Client: My target is a fumarylacetoacetase-like C-terminal domain-containing protein from Alphaproteobacteria, and I have a 70-residue minibinder. How does the starting design sit on it?

Target: MTPFDPFADALIAAHRSGMRSAPDGAVPTTVAEAYYVQSRVIAALGHVAGFKVGLKPGEAAIMAPIRAQHALPSGATVALGDRMGIELEVGWKIIAPLPAPGSDDFDAALERCVQPVPVIELVDTRLSGPLAEDAIAKLADFQINYGLIVGPPLTDWDGRDFGTVTGRMQAGESLFLDGPTEVPGGSALATLKALIAAIGDHCGGLRVGQFVITGSLHPLSYVDAAGEVTGHIDGLGAVSFTLS

Starting binder: MLTPEEREYLEDWVDMQVEALEDNGDGETRRGAQIMLDVLQKLLEEEKDPDNRQFLQDLMQRIRSALENR

Consultant: The structures and the effects of all mutations are inferred from computer predictions, not measured. Two binder helices make the contacts. On helix 1, Tyr9 lies against target Pro73 and Val150 to Pro153, hydrogen bonding to the backbone of Ser74 and Val150. Binder Trp13 covers a hydrophobic patch of target Ala71, Leu72, Pro73, Val150 and Phe211. On helix 2, Ile35, Met36 and Val39 rest along target Leu72, Pro73 and Ala76. Salt bridges join binder Asp12 to target Lys93, and binder Glu28 to target Arg67.

Client: The first step makes T29H and K42N in helix 2. What happens?

Consultant: The modelled interaction gets far weaker, and no reliable binding arrangement emerges. Binder Thr29 only grazes target Gln69, as Lys42 does target Gly75 and Thr77. Such light contacts don't explain the loss, and neither mutation can be singled out. The starting design remains the current lead.

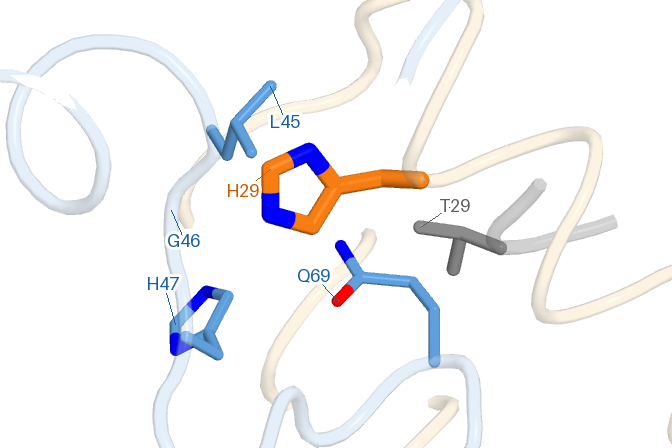
T29H near target His47 and Gln69, with the old side chain gray, the new one orange and target residues blue. Throughout, dashed lines are the polar contacts of just the one model drawn; the description keeps to bonds found in a majority of the models.

Client: What about Y9F in helix 1 with R31A in helix 2?

Consultant: This pair also leaves the modelled interaction much weaker, with no dependable placement, and is dropped. Phenylalanine lacks the hydroxyl that lets Tyr9 hydrogen bond to the target backbone. That may matter, but binder Arg31, though it has no lasting target contact, could also support its own helix.

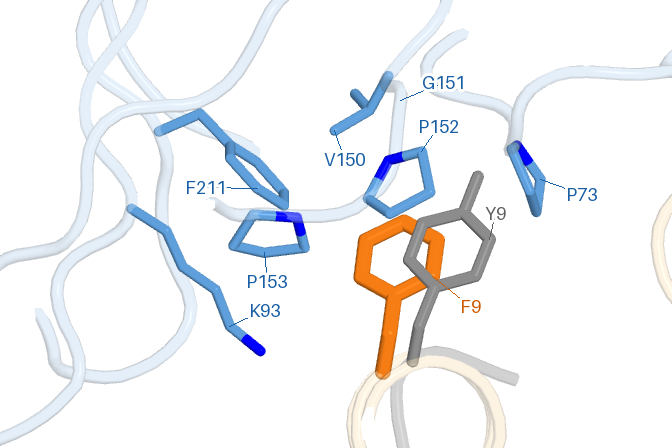
Y9F among target Pro73, Val150, Pro152 and Pro153.

Client: And Y9H alone?

Consultant: The predicted interaction weakens sharply, so Tyr9 stays. Histidine hydrogen bonds to target Lys93 and touches Pro153 and Phe211, but gives up Pro73, Val150 to Pro152 and both backbone bonds. A smaller, more polar ring probably suits this proline-rich surface poorly, and new contacts further along helix 1 don't compensate.

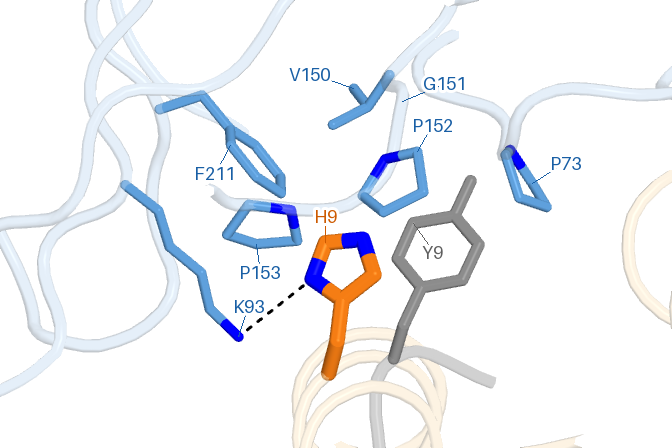
Y9H with target Pro73, Lys93, Pro153 and Phe211.

Client: How does W13F in helix 1 fare with Q61A in helix 3?

Consultant: The modelled interaction gets stronger, making this the current lead. Phe13 covers the same five target residues as tryptophan, while binder position 61 stays out of the interface. Binder Gln17 gains a hydrogen bond to the backbone of target Ala68, and Met16 and Glu19 reach target Ala49 and His47. Helix 1 may settle differently, but the credit belongs to the pair.

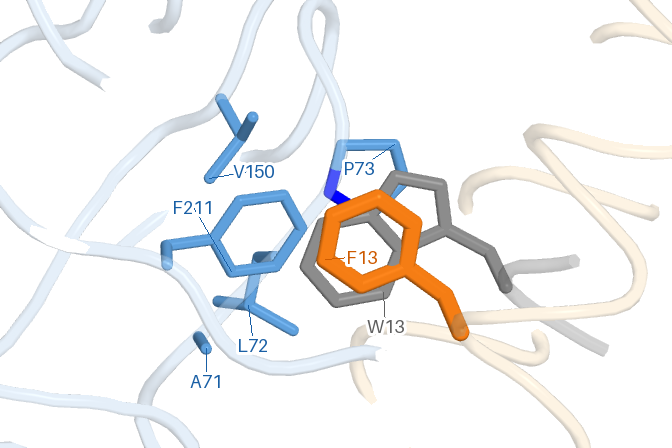
W13F against target Ala71, Leu72, Pro73, Val150 and Phe211.

Client: Next is Q17E in helix 1, with D26Y in the following loop.

Consultant: The result is a far weaker modelled interaction, and both are discarded. Glu17 loses the bond to target Ala68, plausibly because a carboxylate cannot donate a hydrogen bond to a backbone carbonyl. Tyr26 also gives up the salt bridge from binder Asp26 to target Arg16, so either could be responsible.

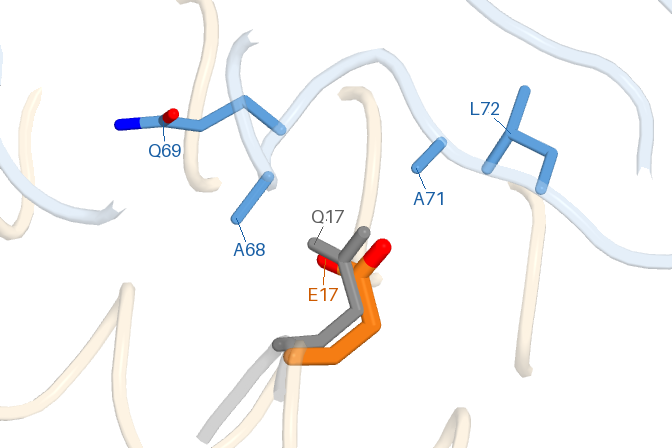
Q17E beside target Ala68, Gln69, Ala71 and Leu72.

Client: What does Q17K do?

Consultant: It strengthens the modelled interaction and joins the current lead. Lysine keeps the bond to the backbone of target Ala68 and adds one to Ala71, while binder Ala20 meets target His47. A positively charged donor seems well matched to these carbonyls, which also fits the glutamate result.

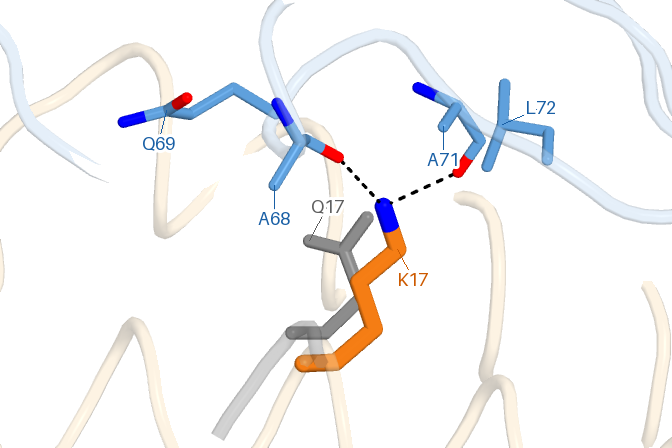
Q17K beside target Ala68, Gln69, Ala71 and Leu72.

Client: And E28R, in helix 2?

Consultant: Here the modelled interaction gets weaker, so Glu28 is retained. Glutamate pairs with target Arg67 and hydrogen bonds to His70. Arginine loses both bonds, instead touching target His15 and His70 and bonding to the His15 backbone. A long, positive side chain is probably unwelcome beside the target's arginine.

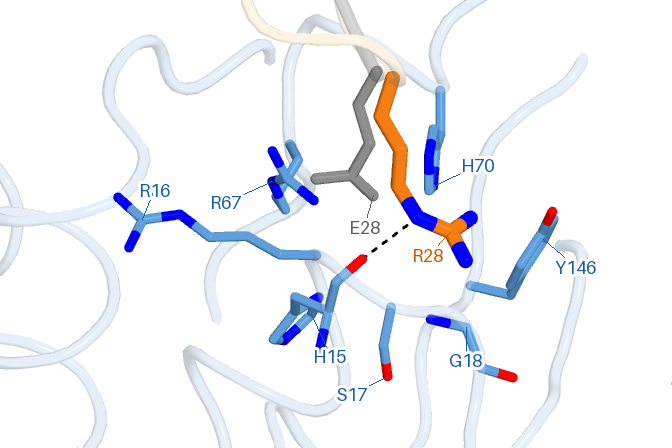
E28R near target His15, Arg67 and His70.

Client: What about E45D, further along that helix?

Consultant: The modelled interaction is essentially unchanged, and the mutation isn't kept. Neither acid makes a consistent target contact, so shortening it has little to affect.

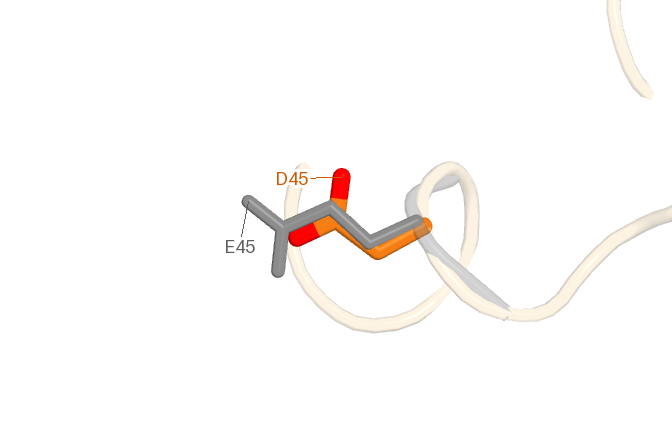
E45D, with no target residue close enough to draw.

Client: This step combines A20L in helix 1 and M36V in helix 2.

Consultant: Together they give a stronger modelled interaction and become the current lead. Leu20 extends alanine's contact with target His47 to Ala68 and Gln69. Val36 keeps methionine's contact with target Pro73, and binder Val39 now touches target Gly75, although hydrogen bonds to target Gln69 and Thr77 disappear. Snugger nonpolar packing is a plausible cause, but the two contributions can't be separated.

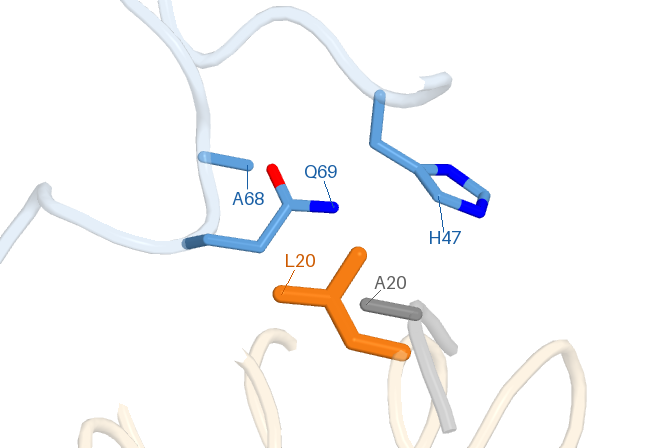
A20L with target His47, Ala68 and Gln69.

Client: How about E5G in helix 1 and G32S in helix 2?

Consultant: The predicted interaction holds level, so neither carries forward. Gly5 gives up most of glutamate's contact with target Thr155. Ser32 gains a hydrogen bond to the backbone of target Gln69, which glycine only brushed. These effects may cancel, or both may be minor.

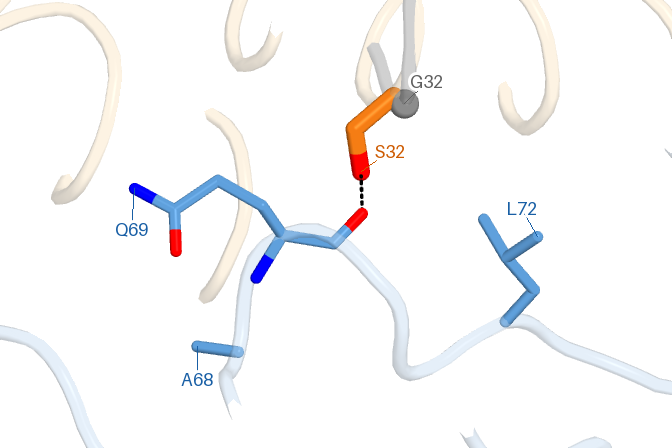
G32S near target Ala68, Gln69 and Leu72.

Client: What if F13W restores the original residue?

Consultant: There is no appreciable change in the modelled interaction, and Phe13 stays. Tryptophan covers the same patch, though binder Met16 and Val39 lose touch with target Ala71 and Pro73. Either ring serves here, which cautions against crediting the earlier gain to phenylalanine alone.

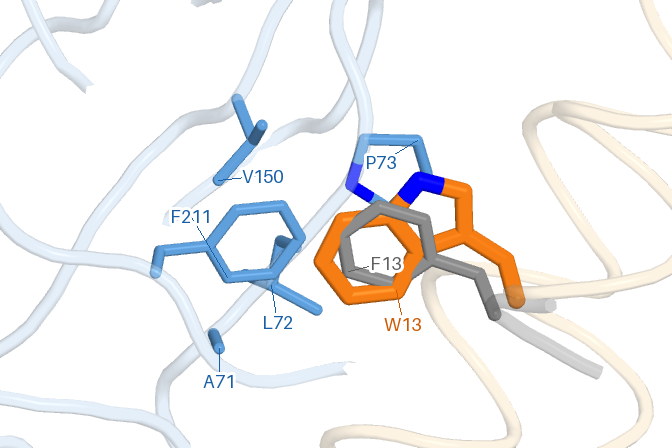
F13W against target Ala71, Leu72, Pro73, Val150 and Phe211.

Client: And G25A, in the loop after helix 1?

Consultant: The modelled interaction stays about the same, as does the current lead. Neither residue engages the target, and a bond appearing between binder Lys42 and target Thr77 brings no evident benefit.

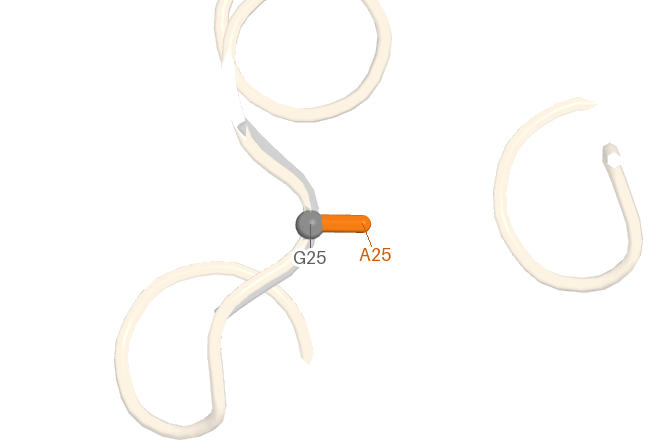
G25A, with no target residue near enough to show.

Client: What comes of F13Y with E28W?

Consultant: They weaken the modelled interaction and are set aside. Tyr13 bonds to the backbone of target Leu72 but loses Phe211. Trp28 trades glutamate's bonds with target Arg67 and His70 for backbone bonds to His15 and Arg16. A hydroxyl in the hydrophobic patch or bulk at binder position 28 could each be costly.

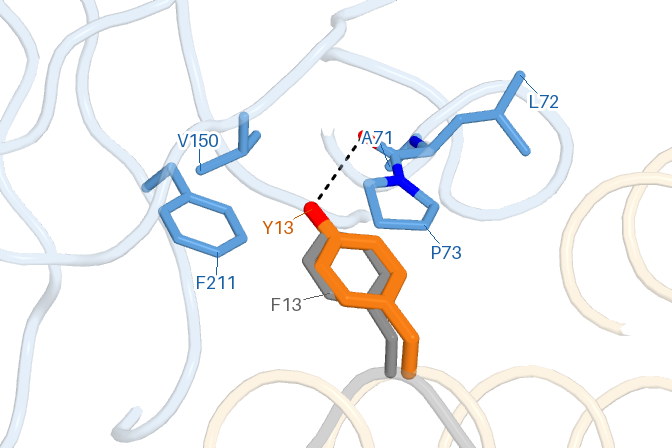
F13Y among target Ala71, Leu72, Pro73, Val150 and Phe211.

Client: Now take E5D with F13W.

Consultant: Predicted binding is much as before, so neither is adopted. Asp5 adds a hydrogen bond to target Thr155, and Trp13 occupies the same patch as phenylalanine. Since F13W alone is neutral, the extra bond appears to add little.

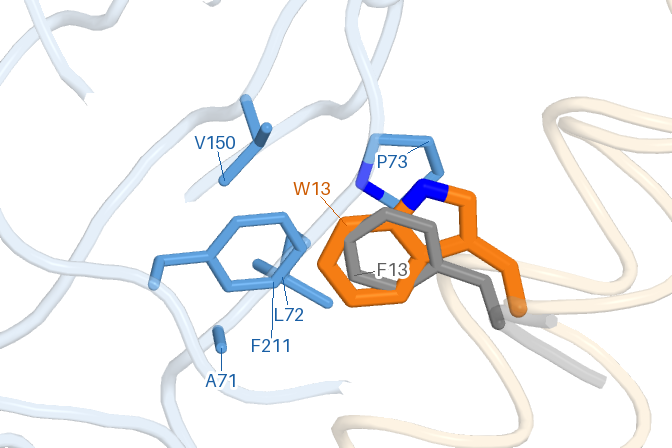
F13W with target Ala71, Leu72, Pro73, Val150 and Phe211.

Client: And E5G paired with Q57E in helix 3?

Consultant: The modelled interaction hardly moves, leaving the current lead in place. Gly5 largely lets go of target Thr155, and binder position 57 has no stable contact either way. This suggests the Thr155 contact is dispensable.

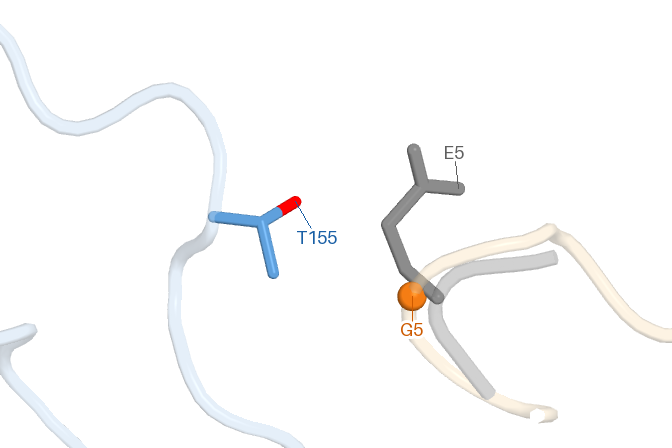
E5G beside target Thr155.

Client: What do Y9L and M16K do, both in helix 1?

Consultant: They leave the modelled interaction about as strong, and aren't kept. Leu9 loses tyrosine's backbone bonds and target Pro153, but still touches Pro73 and Val150 to Pro152. Lys16 leaves target Ala68 and Ala71 to bond with the backbone of Gly209, and binder Glu8 pairs with target Lys93. Those gains may compensate, but tyrosine's hydroxyl is not indispensable in this setting, so the earlier Y9F and R31A result remains unexplained.

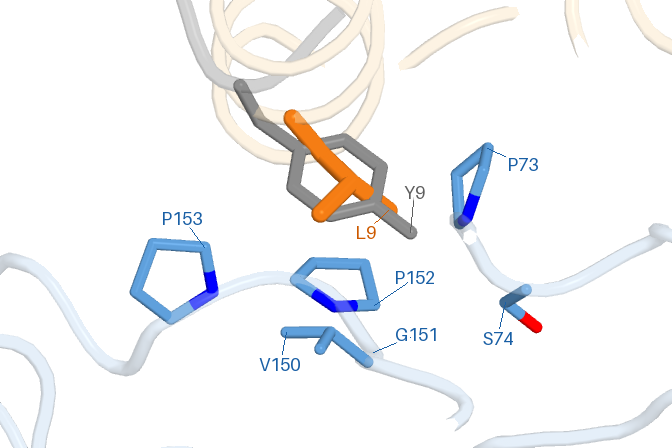
Y9L among target Pro73, Ser74, Val150 and Pro153.

Client: And E28S, in helix 2?

Consultant: It makes no real difference to the modelled interaction, so Glu28 remains. Serine only skims target Arg67, Gln69 and His70, losing the salt bridge and hydrogen bond. The cost of arginine, and perhaps tryptophan, therefore more likely reflects bulk or unsuitable charge than the missing bridge.

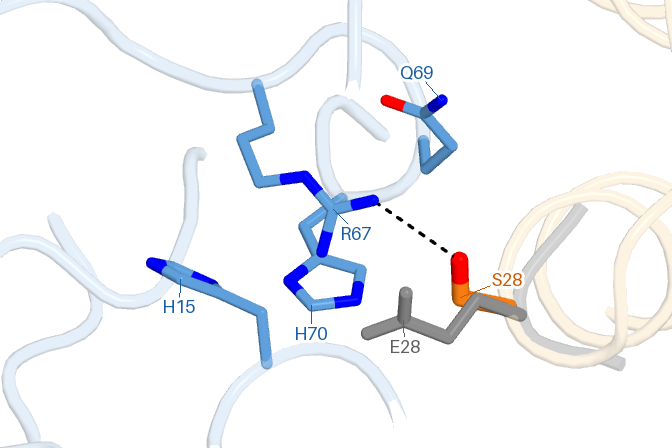
E28S near target His15, Arg67, Gln69 and His70.

Client: Which design is best overall?

Consultant: The one carrying W13F, Q17K, A20L, M36V and Q61A. Its modelled interaction is far stronger than the starting design's, and its interface is predicted with confidence.

Final binder: MLTPEEREYLEDFVDMKVELLEDNGDGETRRGAQIVLDVLQKLLEEEKDPDNRQFLQDLMARIRSALENR

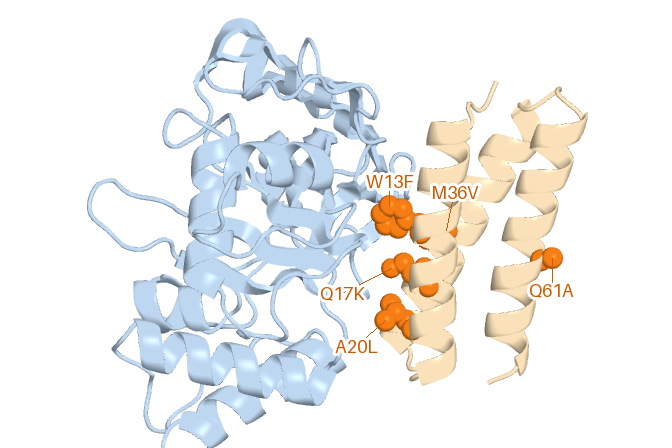
The final complex, with the target pale blue, the binder pale orange and side chains that differ from the start as orange spheres.

Client: So what does this target want from a binder?

Consultant: The predictions favor nonpolar cover around target Pro73 and Val150. That means phenylalanine or tryptophan at binder position 13 and tyrosine at 9, where leucine is tolerated alongside M16K. Binder Ile35, Val36 and Val39 extend that cover toward target Ala76, and Leu20 reaches target His47, though Leu20 and Val36 are supported only as a pair.

The clearest single gain is lysine at binder position 17, donating hydrogen bonds to the target backbone at Ala68, Gln69 and Ala71. Binder Asp12 pairs with target Lys93 but is never varied. Position 28 accepts glutamate or serine, while 5, 25, 45 and 57 tolerate the substitutions tried.

The predictions disfavor histidine at binder position 9 and arginine at 28. With less certainty, because each comes with another mutation, they also argue against an acid at 17, tyrosine at 13 or 26 and tryptophan at 28, and against the pairs T29H with K42N and Y9F with R31A.